Researcher: A tryptophan stands out among the aromatic and charged residues on one face of zebrafish gamma-glutamylaminecyclotransferase A, our target.

Its sequence is: MIAIHILLLVFSNIVLPALCINVFVYGTLKKGQSNYHELTNTTHGQAEFITCARTKDPYPMVIATKDKFPFLLNVPGSGQQVYGEIYNVDQNMLDFLDEFEECPDLYQRTSIQLKILKGNGDSEEAFVYSTSTFDPDWLNKPTFSVYDATGDPGNNCVSRE

The starting minibinder, of 82 residues, is: MEVTERKGRKRLKMNEEEFKEFMKTLKERGIKLDVTAEDILNGKKKLFSVNVDGEDHLLLLRKDDDGIFVALVNNIVDLFME

This is the structural model for those sequences.
Amino acid sequence: MIAIHILLLVFSNIVLPALCINVFVYGTLKKGQSNYHELTNTTHGQAEFITCARTKDPYPMVIATKDKFPFLLNVPGSGQQVYGEIYNVDQNMLDFLDEFEECPDLYQRTSIQLKILKGNGDSEEAFVYSTSTFDPDWLNKPTFSVYDATGDPGNNCVSRE
Amino acid sequence: MEVTERKGRKRLKMNEEEFKEFMKTLKERGIKLDVTAEDILNGKKKLFSVNVDGEDHLLLLRKDDDGIFVALVNNIVDLFME
Repeated sequence: MIAIHILLLVFSNIVLPALCINVFVYGTLKKGQSNYHELTNTTHGQAEFITCARTKDPYPMVIATKDKFPFLLNVPGSGQQVYGEIYNVDQNMLDFLDEFEECPDLYQRTSIQLKILKGNGDSEEAFVYSTSTFDPDWLNKPTFSVYDATGDPGNNCVSRE
Repeated sequence: MEVTERKGRKRLKMNEEEFKEFMKTLKERGIKLDVTAEDILNGKKKLFSVNVDGEDHLLLLRKDDDGIFVALVNNIVDLFME
């Protein structure tokens, strides 16, 4: 009891990346996209790139506005498999991302099944920011498998070995 | 009525009377909504796109706990704030 108590006090005084929270990003937060700097800003918390992945099921990912923000519509079974990046984040970064994504009103944080692009296509589960609160007319918009607003191919998900 | 920014997104902060005028302005510009100002004031939320000058914009209408009404109103902010 005493040793466990002392260990808990030590960890509570030092923020360690001991809790592994996987987040899948497919849009402006990806490396090379306009908001990637939010993931690298340590004042928000910690984020570590893990690997490239795609959604196991297809989803409609649309560009619904002039501002070129992508929306992953939480209607699995249509659209395309969506490519993106898995980051391991701490709770501080997850809390920041919830606020950054205007959860729950704009996006909702949901769980998603992914296929890893490297190796045997192993499955992985992660949080993703998708939306179920969208204009039904968005279902008629063109869908995409890859978001790239900057033309910078600088992430591992579009690179060949 | 004032513009604030949060996490790179612009918001239009307003009181209840300003919000009612905002909703009236949307209606006068031909924007049809299935919600009223009173619905939002009573806690209903609405996310929708609107076309302004050939460009689509995203709006989120909600009432916060402090009575501030927040919308994601990028280019529309310029229209209301000059």

Modeller: All structures here are computed, and every verdict on binding is a prediction drawn from them rather than a measurement.

Researcher: What's the binding outcome of glutamine in place of the binder's Glu55 plus tyrosine in place of Leu60, both on strand 4?

Modeller: The start has no reliable placement on the target, so neither has assignable contacts. No meaningful shift is predicted. The variant also fails to settle, and the start remains the incumbent, our best design so far.

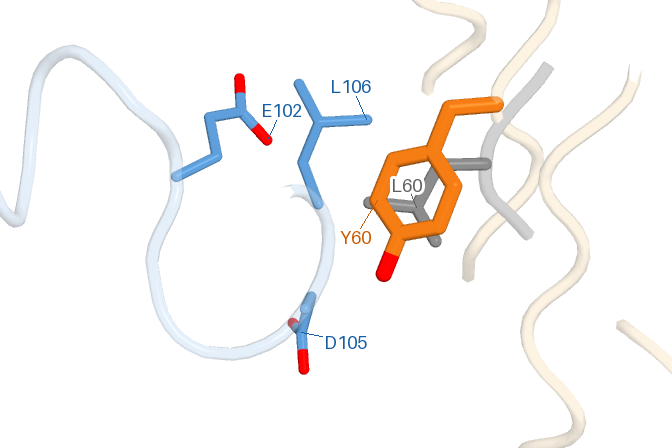
Tyrosine in place of Leu60, with the old side chain gray, the new one orange and target Glu102, Asp105 and Leu106 blue. Only one of the repeated predictions is pictured each time, with dashes for its possible hydrogen bonds; the text counts only contacts that most of the models share.

Researcher: Can glutamate in place of Thr4 on strand 1, with phenylalanine in place of Arg62 on strand 4, be regarded as beneficial?

Modeller: No, the pair is predicted to be inconsequential. Placement stays uncertain, leaving no contacts to interpret.

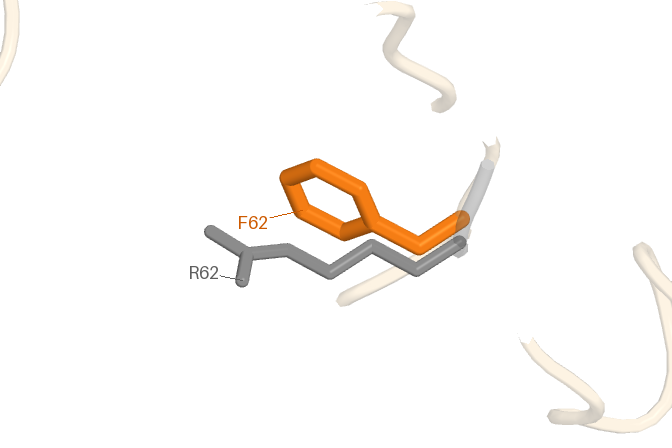
Phenylalanine in place of Arg62, with the old binder overlaid on the new pose and no target residue near enough to draw.

Researcher: Judge asparagine in place of Lys7, in a loop of the still unplaced binder: does binding drop?

Modeller: No, predicted binding climbs, making this the incumbent. The binder now settles, with Asn7 against target Phe100. That aromatic surface probably suits a neutral neighbour better than a charged one.

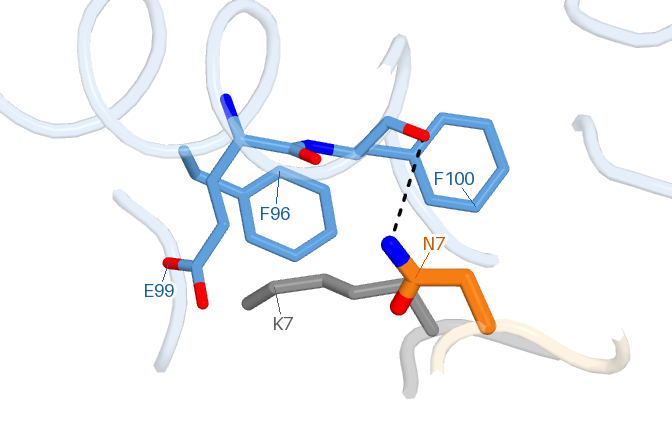
Asparagine in place of Lys7, with target Phe96, Glu99 and Phe100.

Researcher: What comes of phenylalanine in place of that Asn7, together with glutamate in place of Asp56, which from strand 4 grazes target Ala64, Thr65, Lys66 and Lys141?

Modeller: A predicted improvement, and both carry forward. Phe7 rests against target Phe96, Glu99 and Phe100, while Glu56 hydrogen-bonds backbone to backbone with target Lys66 and forms a salt bridge with Lys141. Aromatic packing and the longer acid's reach could each contribute.

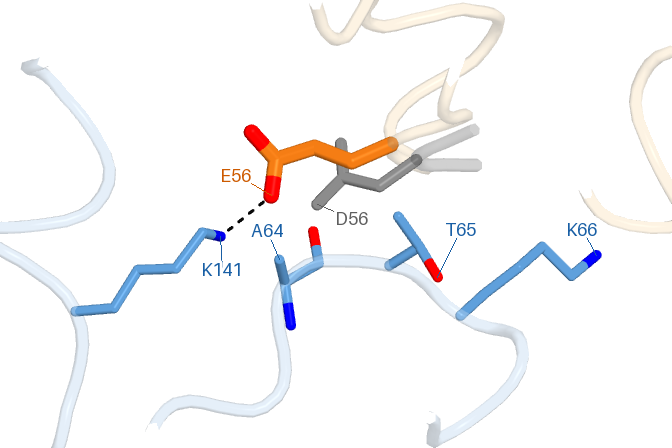
Glutamate in place of Asp56, with target Ala64, Thr65, Lys66 and Lys141.

Researcher: Binder Glu55 lies against target Lys66. Is tryptophan in its place beneficial?

Modeller: No, it is predicted to be detrimental. The binder loses its reliable placement, perhaps because a bulky ring is a poor substitute for an acid beside lysine.

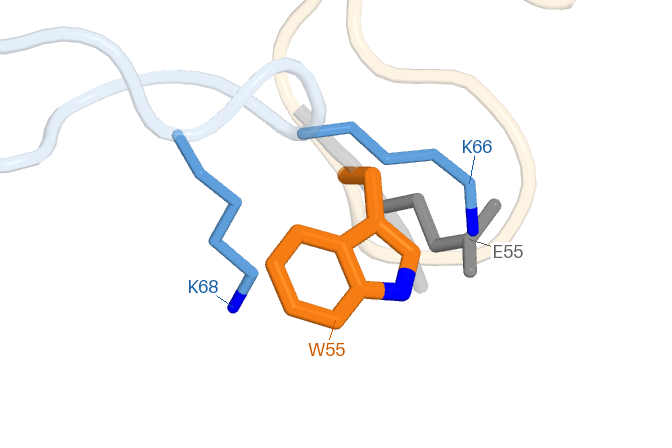
Tryptophan in place of Glu55, with target Lys66 and Lys68.

Researcher: Arg9, on binder strand 2, hydrogen-bonds to the backbone of target Phe100 and pairs with Glu102. Does binding drop with histidine in its place?

Modeller: Yes, predicted binding drops, and no dependable pose remains. Histidine, shorter and mostly neutral, probably cannot maintain those links.

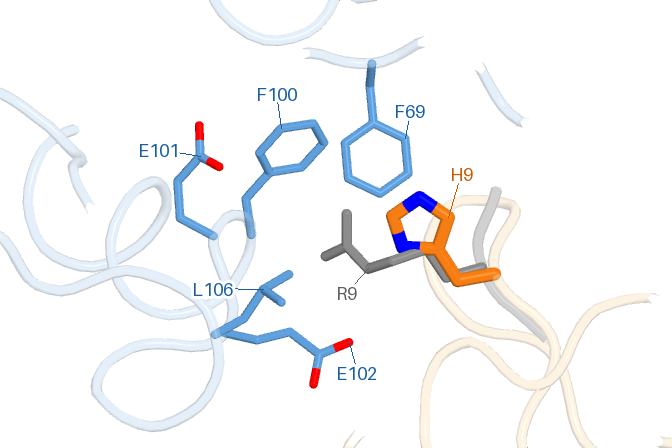
Histidine in place of Arg9, with target Phe100, Glu102 and their neighbours.

Researcher: What's the outcome of tryptophan in place of Asn75, a binder loop residue that just brushes target Asp67?

Modeller: A reduction in modelled binding. The tryptophan finds no lasting partner. Among other shifts, binder Arg9 loses its salt bridge to target Glu102, and binder Asp34 nears the like-charged target Asp135, so the cost may be indirect.

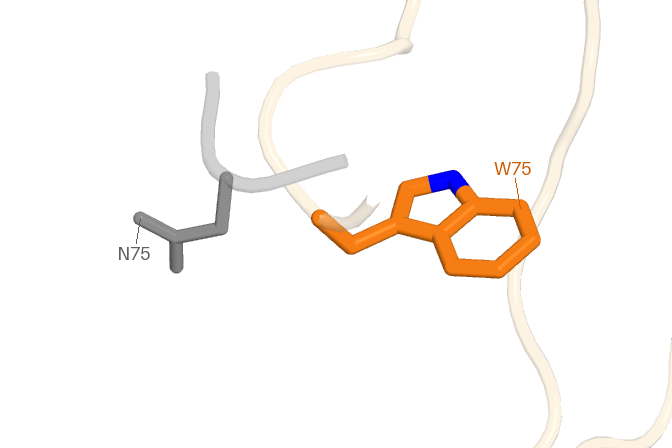
Tryptophan in place of Asn75, with the old binder overlaid on the new pose and no target residue within drawing range.

Researcher: Binder Arg62 forms salt bridges with target Glu102 and Asp105. Does tyrosine in its place help?

Modeller: No, it is expected to hurt. Tyr62 makes no stable contact, the pose shifts, and binder Arg11 also loses its bridge to target Glu102. Giving up charge pairs without new packing at this position probably explains it.

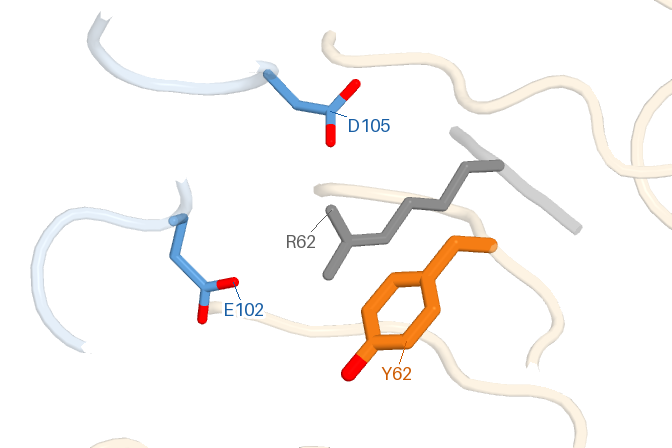
Tyrosine in place of Arg62, with target Glu102 and Asp105.

Researcher: Judge methionine in place of Lys46, on binder strand 3 and without a consistent target contact: does binding drop?

Modeller: No, predicted binding climbs sharply, giving a new incumbent. Met46 nestles against target Phe134, Asp135 and Pro136, while binder Lys45 reaches target Pro104 and Thr133, and binder Arg11 pairs with target Asp105. A flexible nonpolar chain plausibly suits the phenylalanine and proline rings, outweighing salt bridges lost elsewhere.

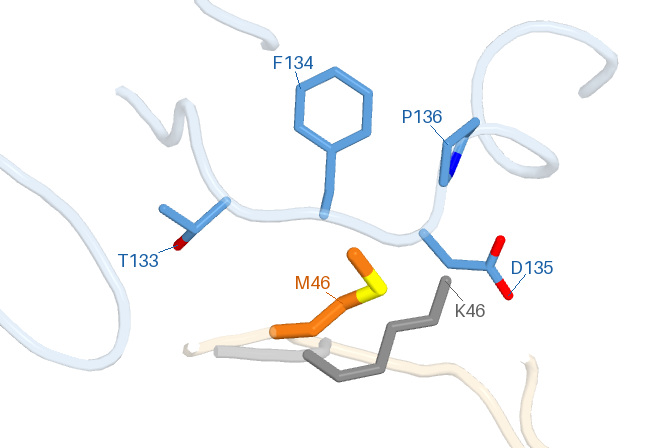
Methionine in place of Lys46, with the old binder overlaid on the new pose beside target Thr133, Phe134, Asp135 and Pro136.

Researcher: On this incumbent, binder Asn75 skims target Lys66 and Asp67. What's the outcome of tryptophan in its place here?

Modeller: No meaningful predicted shift, so the incumbent stays. Again the ring finds no steady partner, suggesting that its earlier cost depended on the surrounding interface.

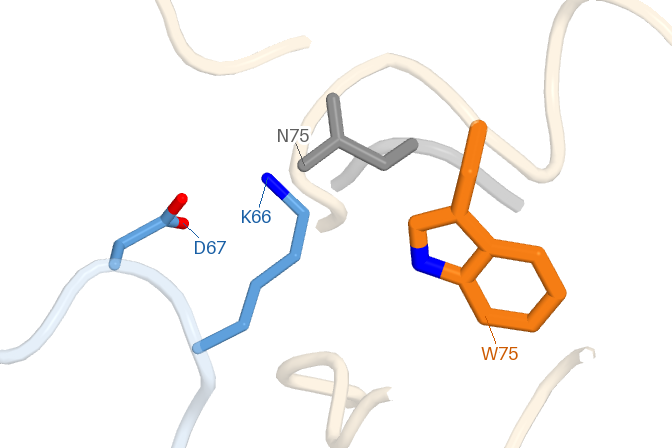
Tryptophan in place of Asn75, with target Lys66 and Asp67.

Researcher: His57, on binder strand 4, leans on target Lys66. Can aspartate in its place be regarded as beneficial?

Modeller: No, it is computed to be detrimental. Asp57 only grazes target Thr65 and forms no salt bridge with the lysine. Packing seems to matter more here than opposite charge.

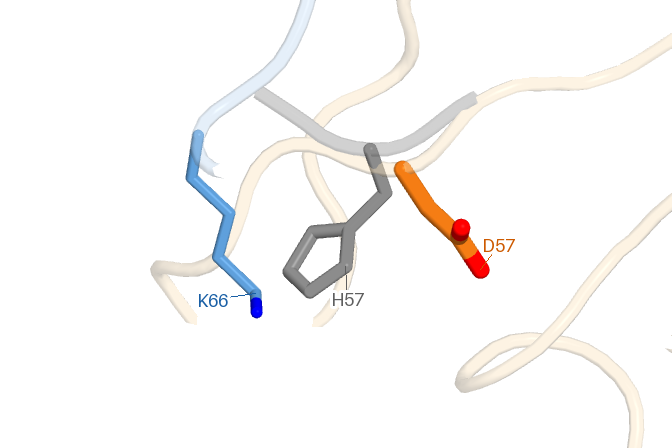
Aspartate in place of His57, with target Lys66.

Researcher: Phe48, on binder strand 3, touches target Asp135. Does binding drop with glutamine in its place?

Modeller: No, it is predicted to climb, and this becomes the incumbent. Gln48 keeps that contact, and the backbone of binder Ser49 gains a hydrogen bond to the same aspartate, although binder Met46 loses its packing. An amide is probably a better neighbour for the acid than a nonpolar ring.

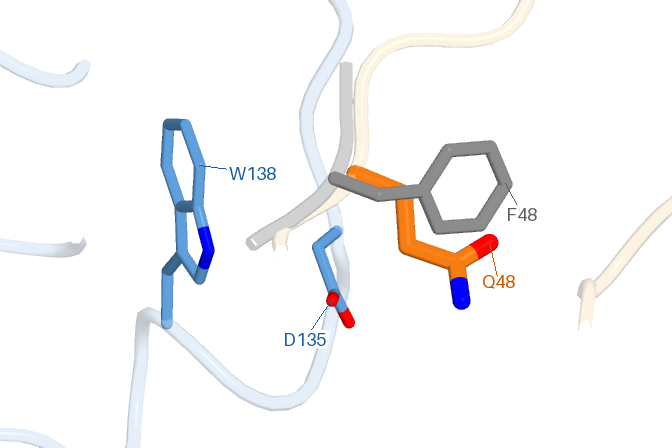
Glutamine in place of Phe48, with target Asp135 and Trp138.

Researcher: Ser49 also touches and hydrogen-bonds to target Trp138, while binder Glu55 still meets target Lys66. What follows from histidine in place of Ser49 plus glutamine in place of Glu55?

Modeller: A large predicted reduction, with no trustworthy placement left. Histidine may crowd the tryptophan, but removing the acid could also matter, and this variant cannot separate them.

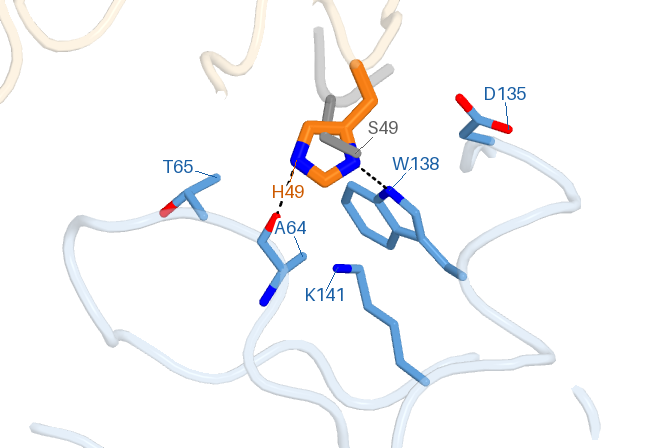
Histidine in place of Ser49, with target Asp135, Trp138 and their neighbours.

Researcher: Is serine in place of binder His57, which still rests on target Lys66, beneficial?

Modeller: No, predicted binding weakens. Ser57 only brushes target Thr65 and Lys66. Like aspartate, it probably offers too little surface to the lysine's hydrocarbon stem.

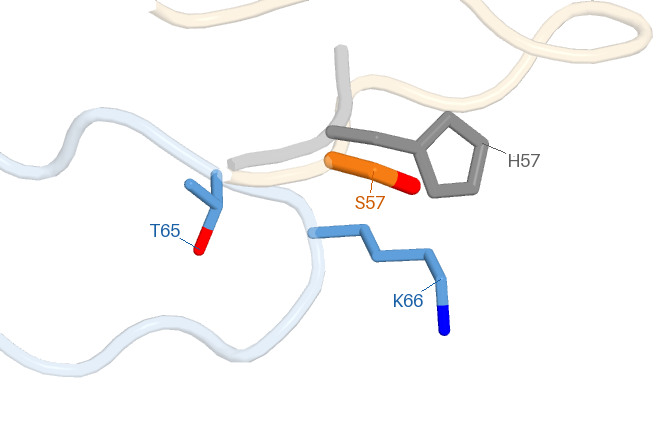
Serine in place of His57, with target Thr65 and Lys66.

Researcher: Judge arginine in place of binder Leu60, which sits against target Asp105: does binding drop?

Modeller: Yes, predicted binding drops steeply, even though Arg60 gains a salt bridge and a hydrogen bond with that aspartate. Binder Arg11 and Lys45 lose their own links to it, so the newcomer may be displacing established partners.

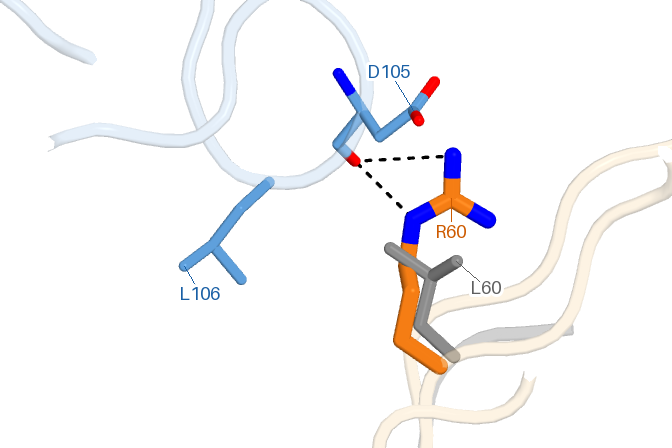
Arginine in place of Leu60, with target Asp105 and Leu106.

Researcher: What's the outcome of histidine in place of Asn74, a binder loop residue hydrogen-bonded to target Asp67?

Modeller: A predicted reduction. His74 keeps the bond and adds packing, so local contacts don't explain it. Binder Gln48 and Ser49 lose packing against target Asp135 and Trp138 respectively, which may contribute.

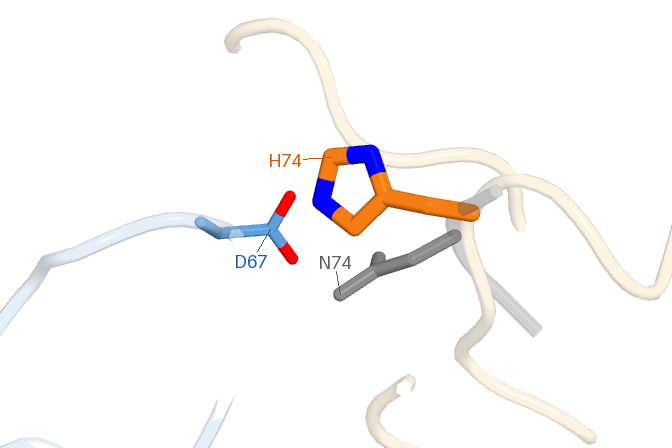
Histidine in place of Asn74, with target Asp67.

Researcher: Can valine in place of binder His57, the neighbour of target Lys66, be regarded as beneficial?

Modeller: No, it is predicted to be inconsequential, and histidine stays. Valine preserves the packing on the lysine that aspartate and serine lose, suggesting that this contact matters more than the ring itself.

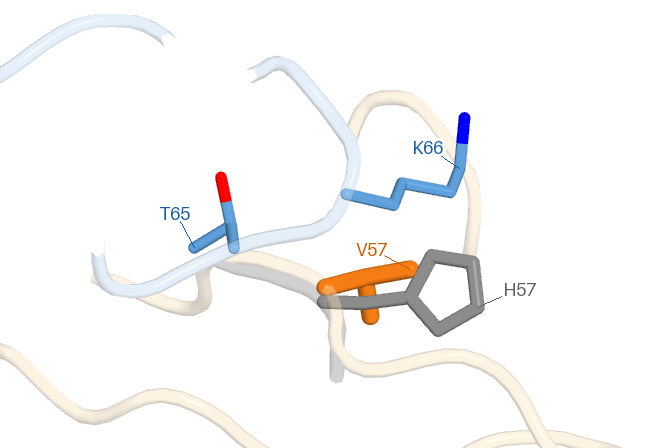
Valine in place of His57, with target Thr65 and Lys66.

Researcher: Binder Arg62 now touches and forms a salt bridge with target Asp105 alone. Does binding drop with phenylalanine in its place?

Modeller: No, predicted binding climbs, and the change is kept. Phe62 lies against that aspartate, while binder Leu58, Leu72 and Asn74 gain packing on target Leu106, Glu102 and Asp67 respectively. Context probably matters: the earlier phenylalanine enters an unplaced binder, and the tyrosine replaces an arginine that also holds target Glu102.

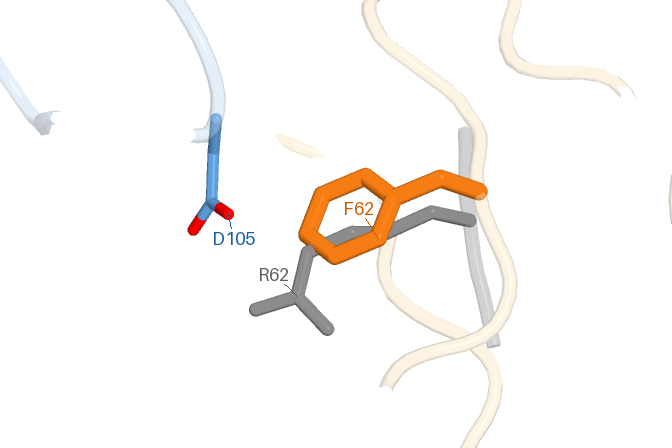
Phenylalanine in place of Arg62, with target Asp105.

Researcher: Which design is best overall?

Modeller: This incumbent, predicted to bind far better than the start, with a confidently modelled interface. It carries Phe7, Met46, Gln48, Glu56 and Phe62.

Its sequence is: MEVTERFGRKRLKMNEEEFKEFMKTLKERGIKLDVTAEDILNGKKMLQSVNVDGEEHLLLLFKDDDGIFVALVNNIVDLFME

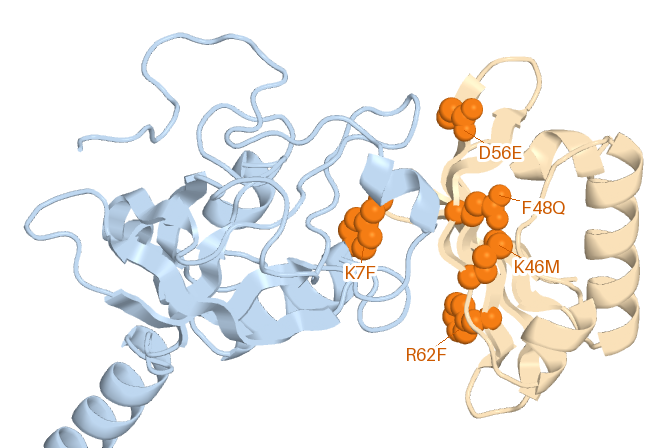
The whole final complex, with the target pale blue, the binder pale orange and side chains that differ from the start as orange spheres.

Researcher: What does this target want from a binder?

Modeller: The predictions favor an aromatic ring at binder position 7 against target Phe96 and Phe100, and arginines at 9 and 11 for the acidic patch of Glu102 and Asp105. Binder leucines 47, 58, 60 and 72 surround target Leu106, with phenylalanine at 62 alongside in this setting. Polar Gln48 and small Ser49 suit target Asp135 and Trp138. Target Lys66 is served by glutamate at 55, the backbone of 56, and histidine or valine at 57. Methionine at 46 brings a large predicted gain, though its contacts do not persist.

They disfavor histidine at 9 or 74, tryptophan at 55, small polar residues at 57, and especially arginine at 60 or histidine at 49 combined with glutamine at 55. Tryptophan at 75 offers no expected benefit.